Q: The target is a carrier domain-containing protein from Alteromonas.

Target sequence: MSLSHITQFIVEYIEENTSEAAPSIDATTEFATSGILDSFAILNLIITLESEFEIKFSIDELSDESIRTVGPLAKLVHAKRGDS

Starting binder: SDEEYEKLKEIAKEMVEAWIDFRKNGGSKEELEKKYGELSEKFLELAKKVYDELEREERFFILYLILSLQIIGAEPPEEVDIEYLEELLEMLN

This is the structural model for those sequences.
Amino acid sequence: MSLSHITQFIVEYIEENTSEAAPSIDATTEFATSGILDSFAILNLIITLESEFEIKFSIDELSDESIRTVGPLAKLVHAKRGDS
Amino acid sequence: SDEEYEKLKEIAKEMVEAWIDFRKNGGSKEELEKKYGELSEKFLELAKKVYDELEREERFFILYLILSLQIIGAEPPEEVDIEYLEELLEMLN
Repeated sequence: MSLSHITQFIVEYIEENTSEAAPSIDATTEFATSGILDSFAILNLIITLESEFEIKFSIDELSDESIRTVGPLAKLVHAKRGDS
Repeated sequence: SDEEYEKLKEIAKEMVEAWIDFRKNGGSKEELEKKYGELSEKFLELAKKVYDELEREERFFILYLILSLQIIGAEPPEEVDIEYLEELLEMLN
């Protein structure tokens, strides 16, 4: 599955699960410390990505603050699907 | 192990208690941030060591703690919601 498809999936998840009224969500969006998603919504995003794309994140990946941004998260998902 | 999981919760509890104490009683922001940073490093080090050996529900709770503690640590100390901190403390017993 393409990087753009994965990116769009994450954007749509955030749009449906944010309490914020107005932010434009794109690949540059940091969704954790911005307050766009709460910890439960982020946990649920991670679980959803594992199920939808049939991947499993390691604890090192999950603890990395860089994947709290849409683009880097999508790239990680894409890489894990591409190489199996 | 059960002992390592309980240790993780104890570290998280100490982190949350330090933040609550600052919000209720004041103090040095620099000392709070130093203490929080040191405890966060201990928490992550232990979590990475034992995560894959924890039961599924324990892994979800540890991930939830990682996310919550990172979000709290990124905010100005005087702006962190006390009710959120107390809810988190309650989950930690």

A: All structures and binding outcomes here are computed, not measured.

Q: The first trial changes the binder's Y to E at position 51 and L to M at 63. What is the predicted effect on binding?

A: Improvement. E51 keeps the packing on target I59 and adds a hydrogen bond to its backbone. M63, like the leucine, lies against target L43, I46 and L62. Binder R59 also gains a salt bridge to target E50. Either substitution could be responsible, and both enter the baseline.

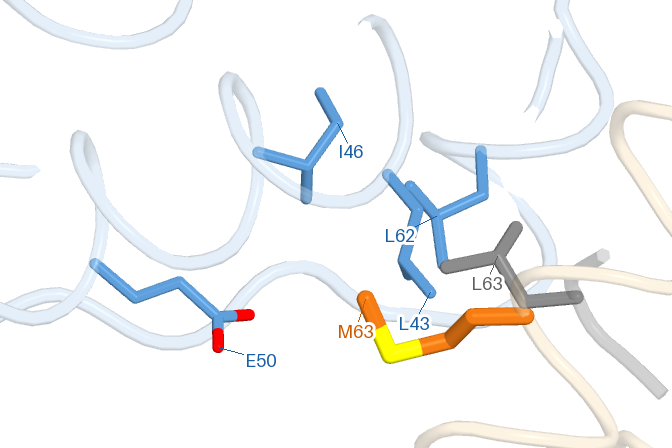
L to M at 63 near target L43, I46, E50 and L62, with the old side chain gray, the new orange and the target blue. Only one of the repeated predictions is pictured each time, with dashes for its possible hydrogen bonds; the text follows the consensus of the predictions, so the two can differ.

Q: Is predicted binding weaker or stronger with Q to N at 70?

A: Neither, so Q70 stays. The shorter amide adds hydrogen bonds to the backbone of target L62 and D64, but binder E51 loses its bond to target I59, perhaps offsetting the gain.

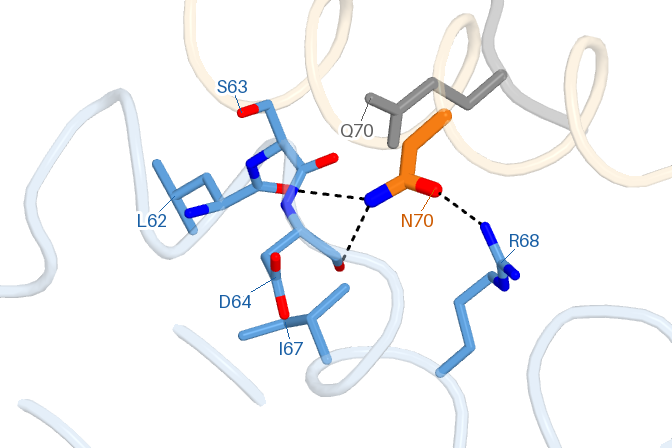
Q to N at 70, with target L62, S63, D64 and R68.

Q: Would I regret ordering E to D at 51, L to R at 67 and Y to P at 84?

A: Probably; predicted binding is far worse, and the binder finds no reliable placement. Arginine brings charge where leucine met the target's nonpolar I42 and L43, while proline removes a hydrogen bond to target S39 and may disrupt its helix. The blame cannot be divided.

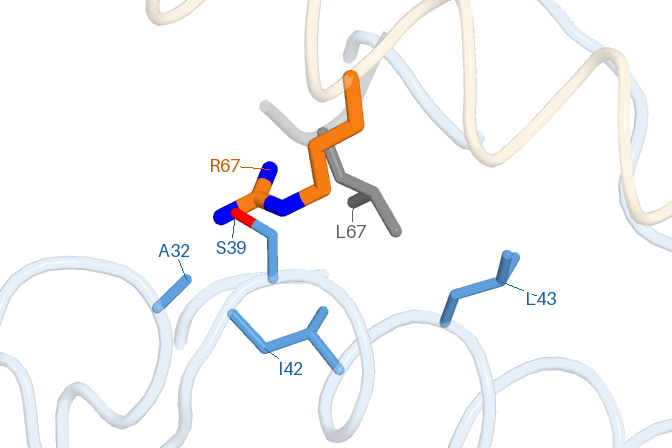
L to R at 67, with target A32, S39, I42 and L43.

Q: How do L to Y at 44, R to H at 59 and L to F at 67 affect affinity?

A: Predicted affinity decreases. Y44 still meets target S63, and F67 reaches further, to target I46 and L62. But H59 loses the arginine's salt bridge to target E50 and hydrogen bond to the F57 backbone, a plausible cost.

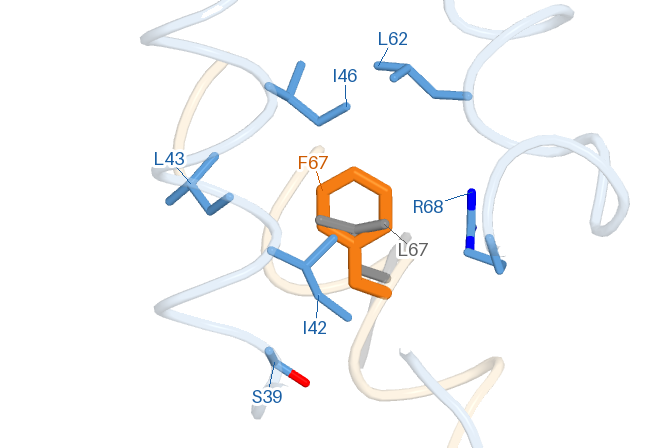
L to F at 67, with target I42, L43, I46 and L62.

Q: Does Y to M at 64 improve on the baseline?

A: No, predicted binding declines. Methionine retains target F40 and L43 but loses S39, suggesting the broad ring covers this patch better.

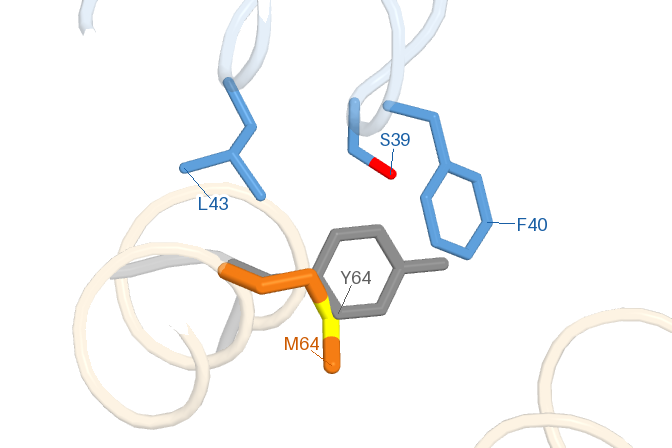
Y to M at 64, with target S39, F40 and L43.

Q: Any benefit from A to E at 47, K to E at 48 and E to D at 75?

A: None. The set is a large predicted liability, with no dependable bound arrangement. A47 sat against target I59, and K48 paired with target D60. Glutamates there plausibly crowd the first and repel the second. Binder E75 had no steady contact to lose.

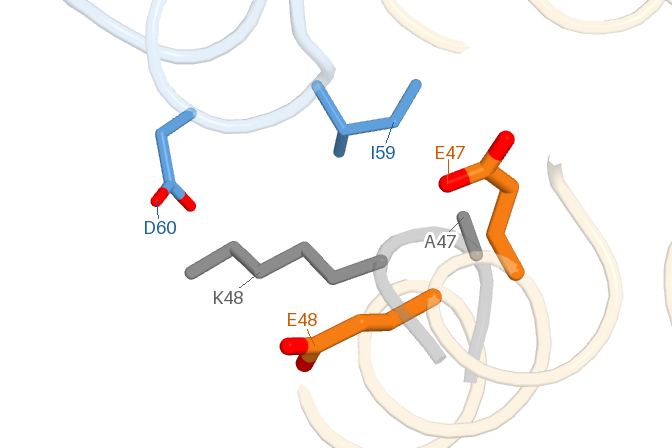
A to E at 47 and K to E at 48, with target I59 and D60.

Q: What is the predicted consequence of R to F at 59, L to R at 67 and E to D at 75?

A: A steep decline. F59 rests on target I59 and L62 but gives up the arginine's polar contacts, although binder R56 picks up target E50. R67 abandons nonpolar packing and sits near the target's like-charged R68. Both could hurt, while D75 remains unengaged.

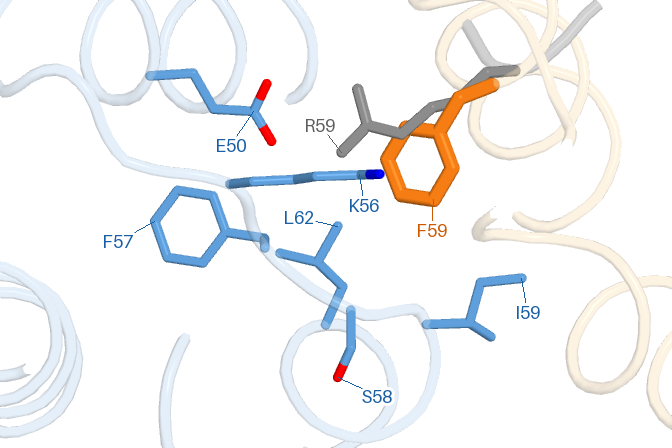
R to F at 59, with target E50, F57, I59 and L62.

Q: Weaker or stronger with F to L at 60?

A: Neither, in the prediction. Leucine covers target I47 as phenylalanine does, so the ring seems dispensable. The baseline stands.

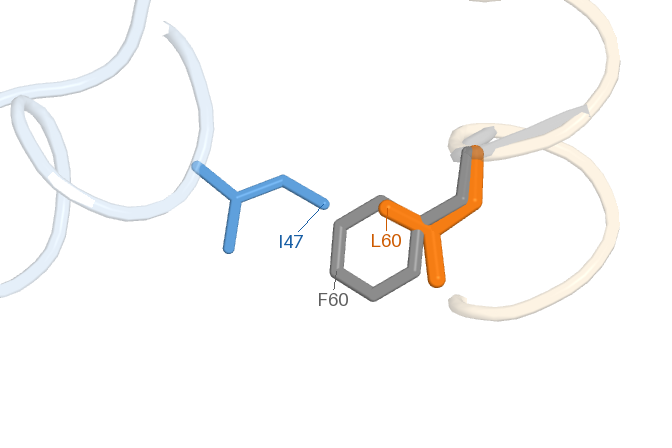
F to L at 60, with target I47.

Q: Would I regret K to R at 48, E to M at 51 and Y to E at 64?

A: Probably; predicted binding falls sharply. R48 preserves the salt bridge to target D60, but M51 loses the hydrogen bond to the target backbone, and E64 loses target S39 and F40. Binder S68 and Q70 shed hydrogen bonds too, suggesting a wider disturbance.

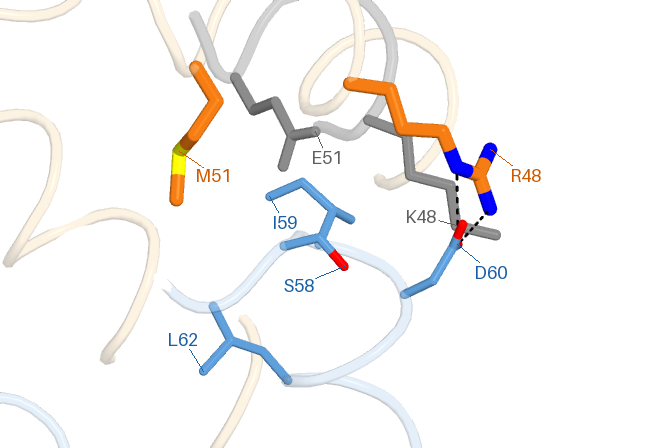
K to R at 48 and E to M at 51, with target I59 and D60.

Q: Evaluate K to R at 48 with D to S at 52.

A: There is no discernible effect on predicted affinity, and neither is kept. Arginine pairs with target D60 as lysine does, and D52 only grazed target K56. This points toward the other substitutions in the previous trial as its problem.

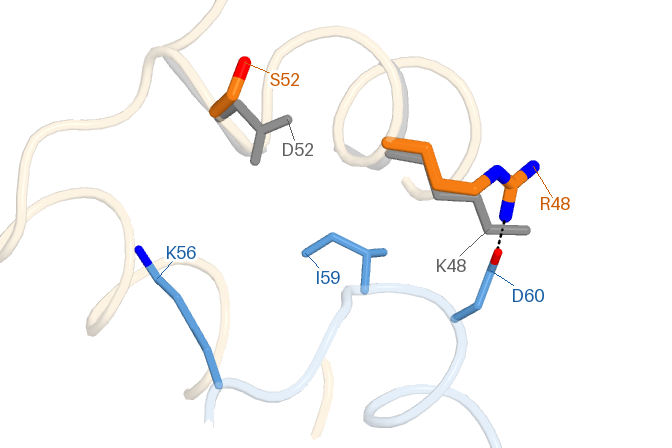
K to R at 48 and D to S at 52, with target K56, I59 and D60.

Q: Compared with the baseline, does L to I at 67 bind better?

A: Yes, predicted binding improves, and I67 joins the baseline. Isoleucine keeps target I42 and L43 and adds S39. It is the same size as leucine, so its branching nearer the backbone probably makes the better fit.

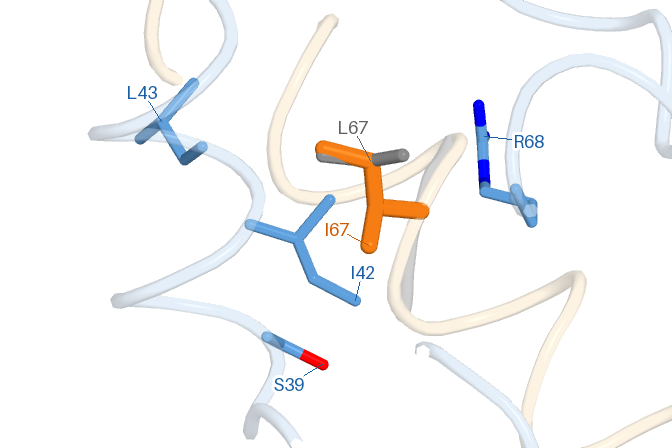
L to I at 67, with target S39, I42 and L43.

Q: Any benefit from Y to G at 64?

A: None; it is a predicted liability. Glycine leaves target S39 and F40 and only brushes L43. As with methionine, lost coverage is the likely cost, and glycine may also loosen the helix.

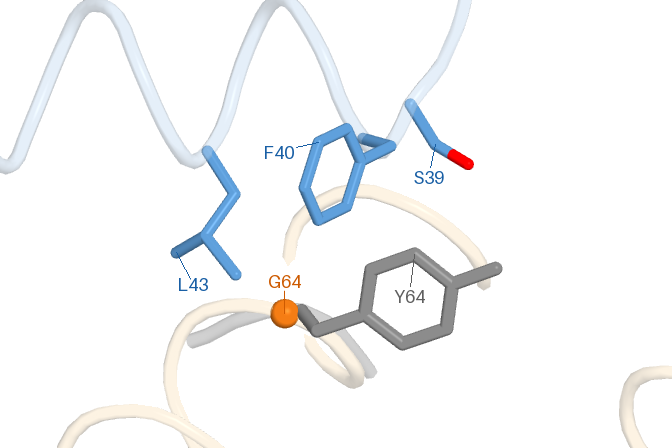
Y to G at 64, with target S39, F40 and L43.

Q: Briefly, what is predicted for L to N at 44, R to K at 59 and I to V at 67?

A: A large decline. N44 scarcely reaches target S63, K59 keeps the charge but loses the bonds to target E50 and F57, and V67 loses target L43. Any of these could contribute.

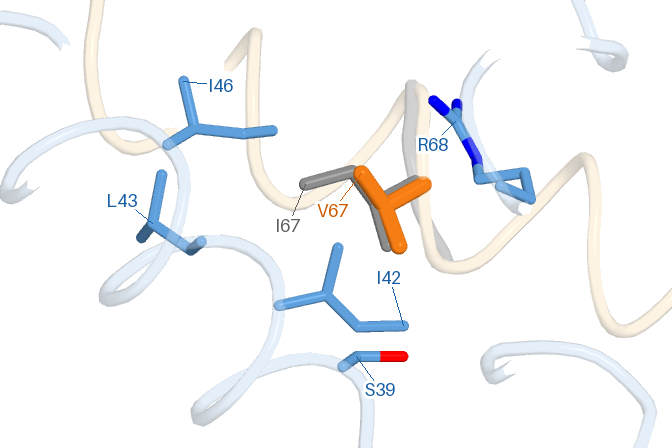
I to V at 67, with target S39, I42 and L43.

Q: Weaker or stronger with A to L at 47?

A: Weaker, by prediction. Leucine still touches target I59, but binder K48 no longer does. There may be room here for only a small side chain.

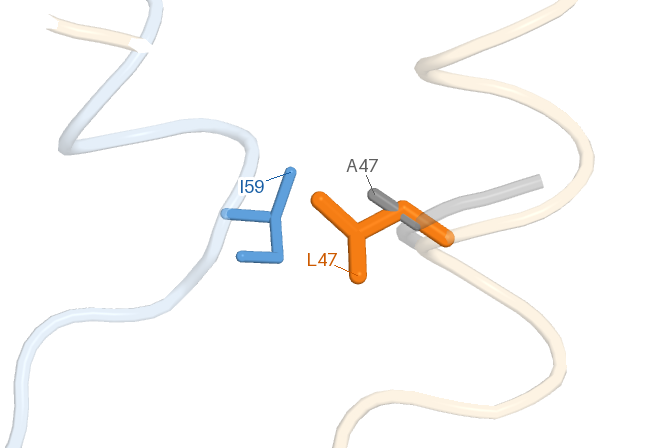
A to L at 47, with target I59.

Q: Would I regret I to V at 67, A to V at 74 and M to N at 91?

A: Probably; predicted binding is much worse. V67 again loses target L43, and so does binder Y64. Position 74 only skims target T33 either way, and 91 has no steady contact. Valine at 67 is the recurring suspect, though never tried alone.

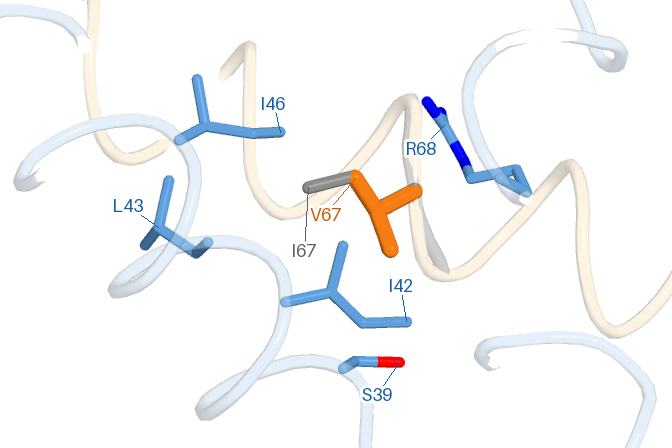
I to V at 67, with target S39, I42 and L43.

Q: What do F to S at 60, S to G at 68 and I to E at 71 do to affinity?

A: Predicted affinity decreases. S60 gives up most of the contact with target I47, and G68 loses the hydrogen bond to target S39. E71 bonds to that serine instead but leaves target A32. Lost nonpolar packing may outweigh the replacement bond.

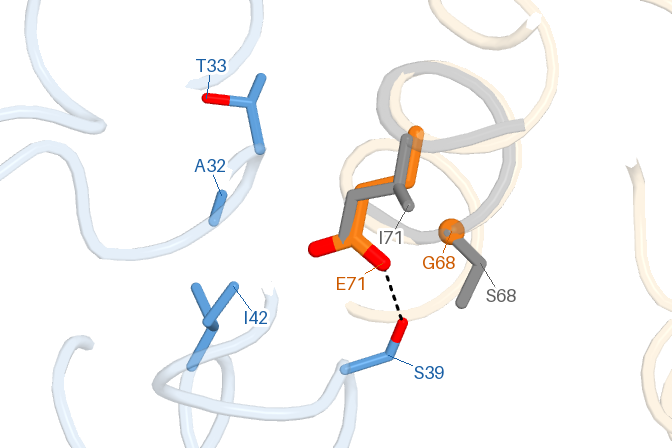
S to G at 68 and I to E at 71, with target A32, T33 and S39.

Q: Do F to I at 60, E to L at 75 and Y to F at 84 improve on the baseline?

A: Yes, predicted binding improves, and all three are kept. I60 holds on to target I47, L75 gives a binder loop new contact with target T33, and F84 trades a hydrogen bond for packing on target S39. Binder I66 gains target L62 while M63 loses target I46. No substitution can be credited alone.

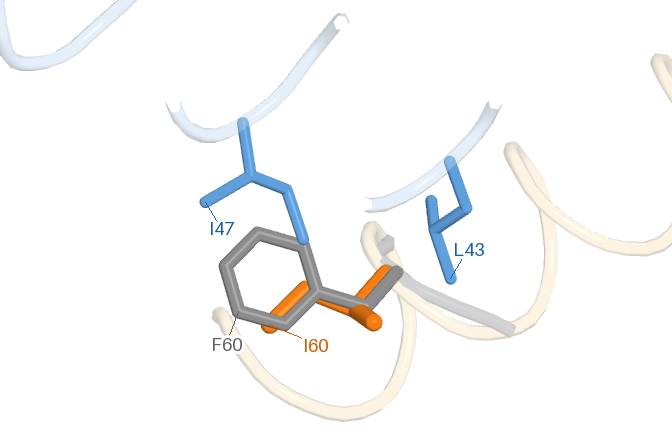
F to I at 60, with target L43 and I47.

Q: Which design is best overall?

A: That last one, carrying E51, I60, M63, I67, L75 and F84. Its predicted binding is far better than the starting binder's, and its modelled interface is confident.

Final binder: SDEEYEKLKEIAKEMVEAWIDFRKNGGSKEELEKKYGELSEKFLELAKKVEDELEREERIFIMYLIISLQIIGALPPEEVDIEFLEELLEMLN

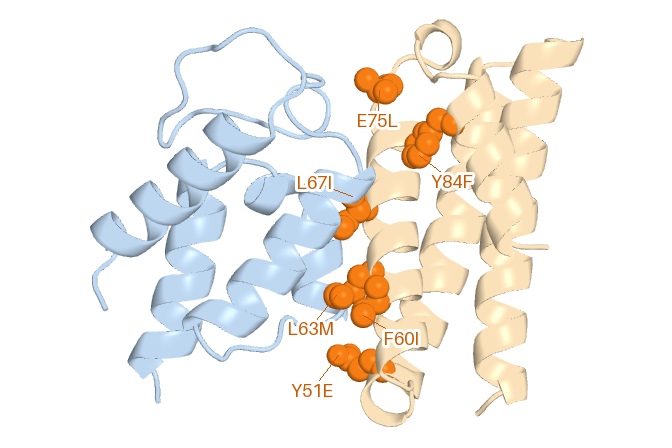
The final complex, target pale blue and binder pale orange, with side chains that differ from the start as orange spheres.

Q: What does this target want from a binder?

A: The predictions favor a helix laying nonpolar side chains across target F40, I42, L43, I47 and L62. On the binder, that means tyrosine at 64, isoleucine at 67 and a sizeable hydrophobic residue at 60, aromatic or not. M63, L75 and F84 suit this face too, though each arrived with other substitutions.

Around that core, they favor lysine or arginine at 48 for target D60, a small alanine at 47 beside target I59, and glutamate at 51 for that residue's backbone. Binder R59 reaches target E50 and F57, S68 bonds to target S39, and either amide at 70 serves target S63 and R68.

They disfavor bulk at 47 and giving up the ring at 64. On the less certain evidence of combined substitutions, they also disfavor charge at 64 or 67, valine at 67, acids at 47 and 48, and replacing R59.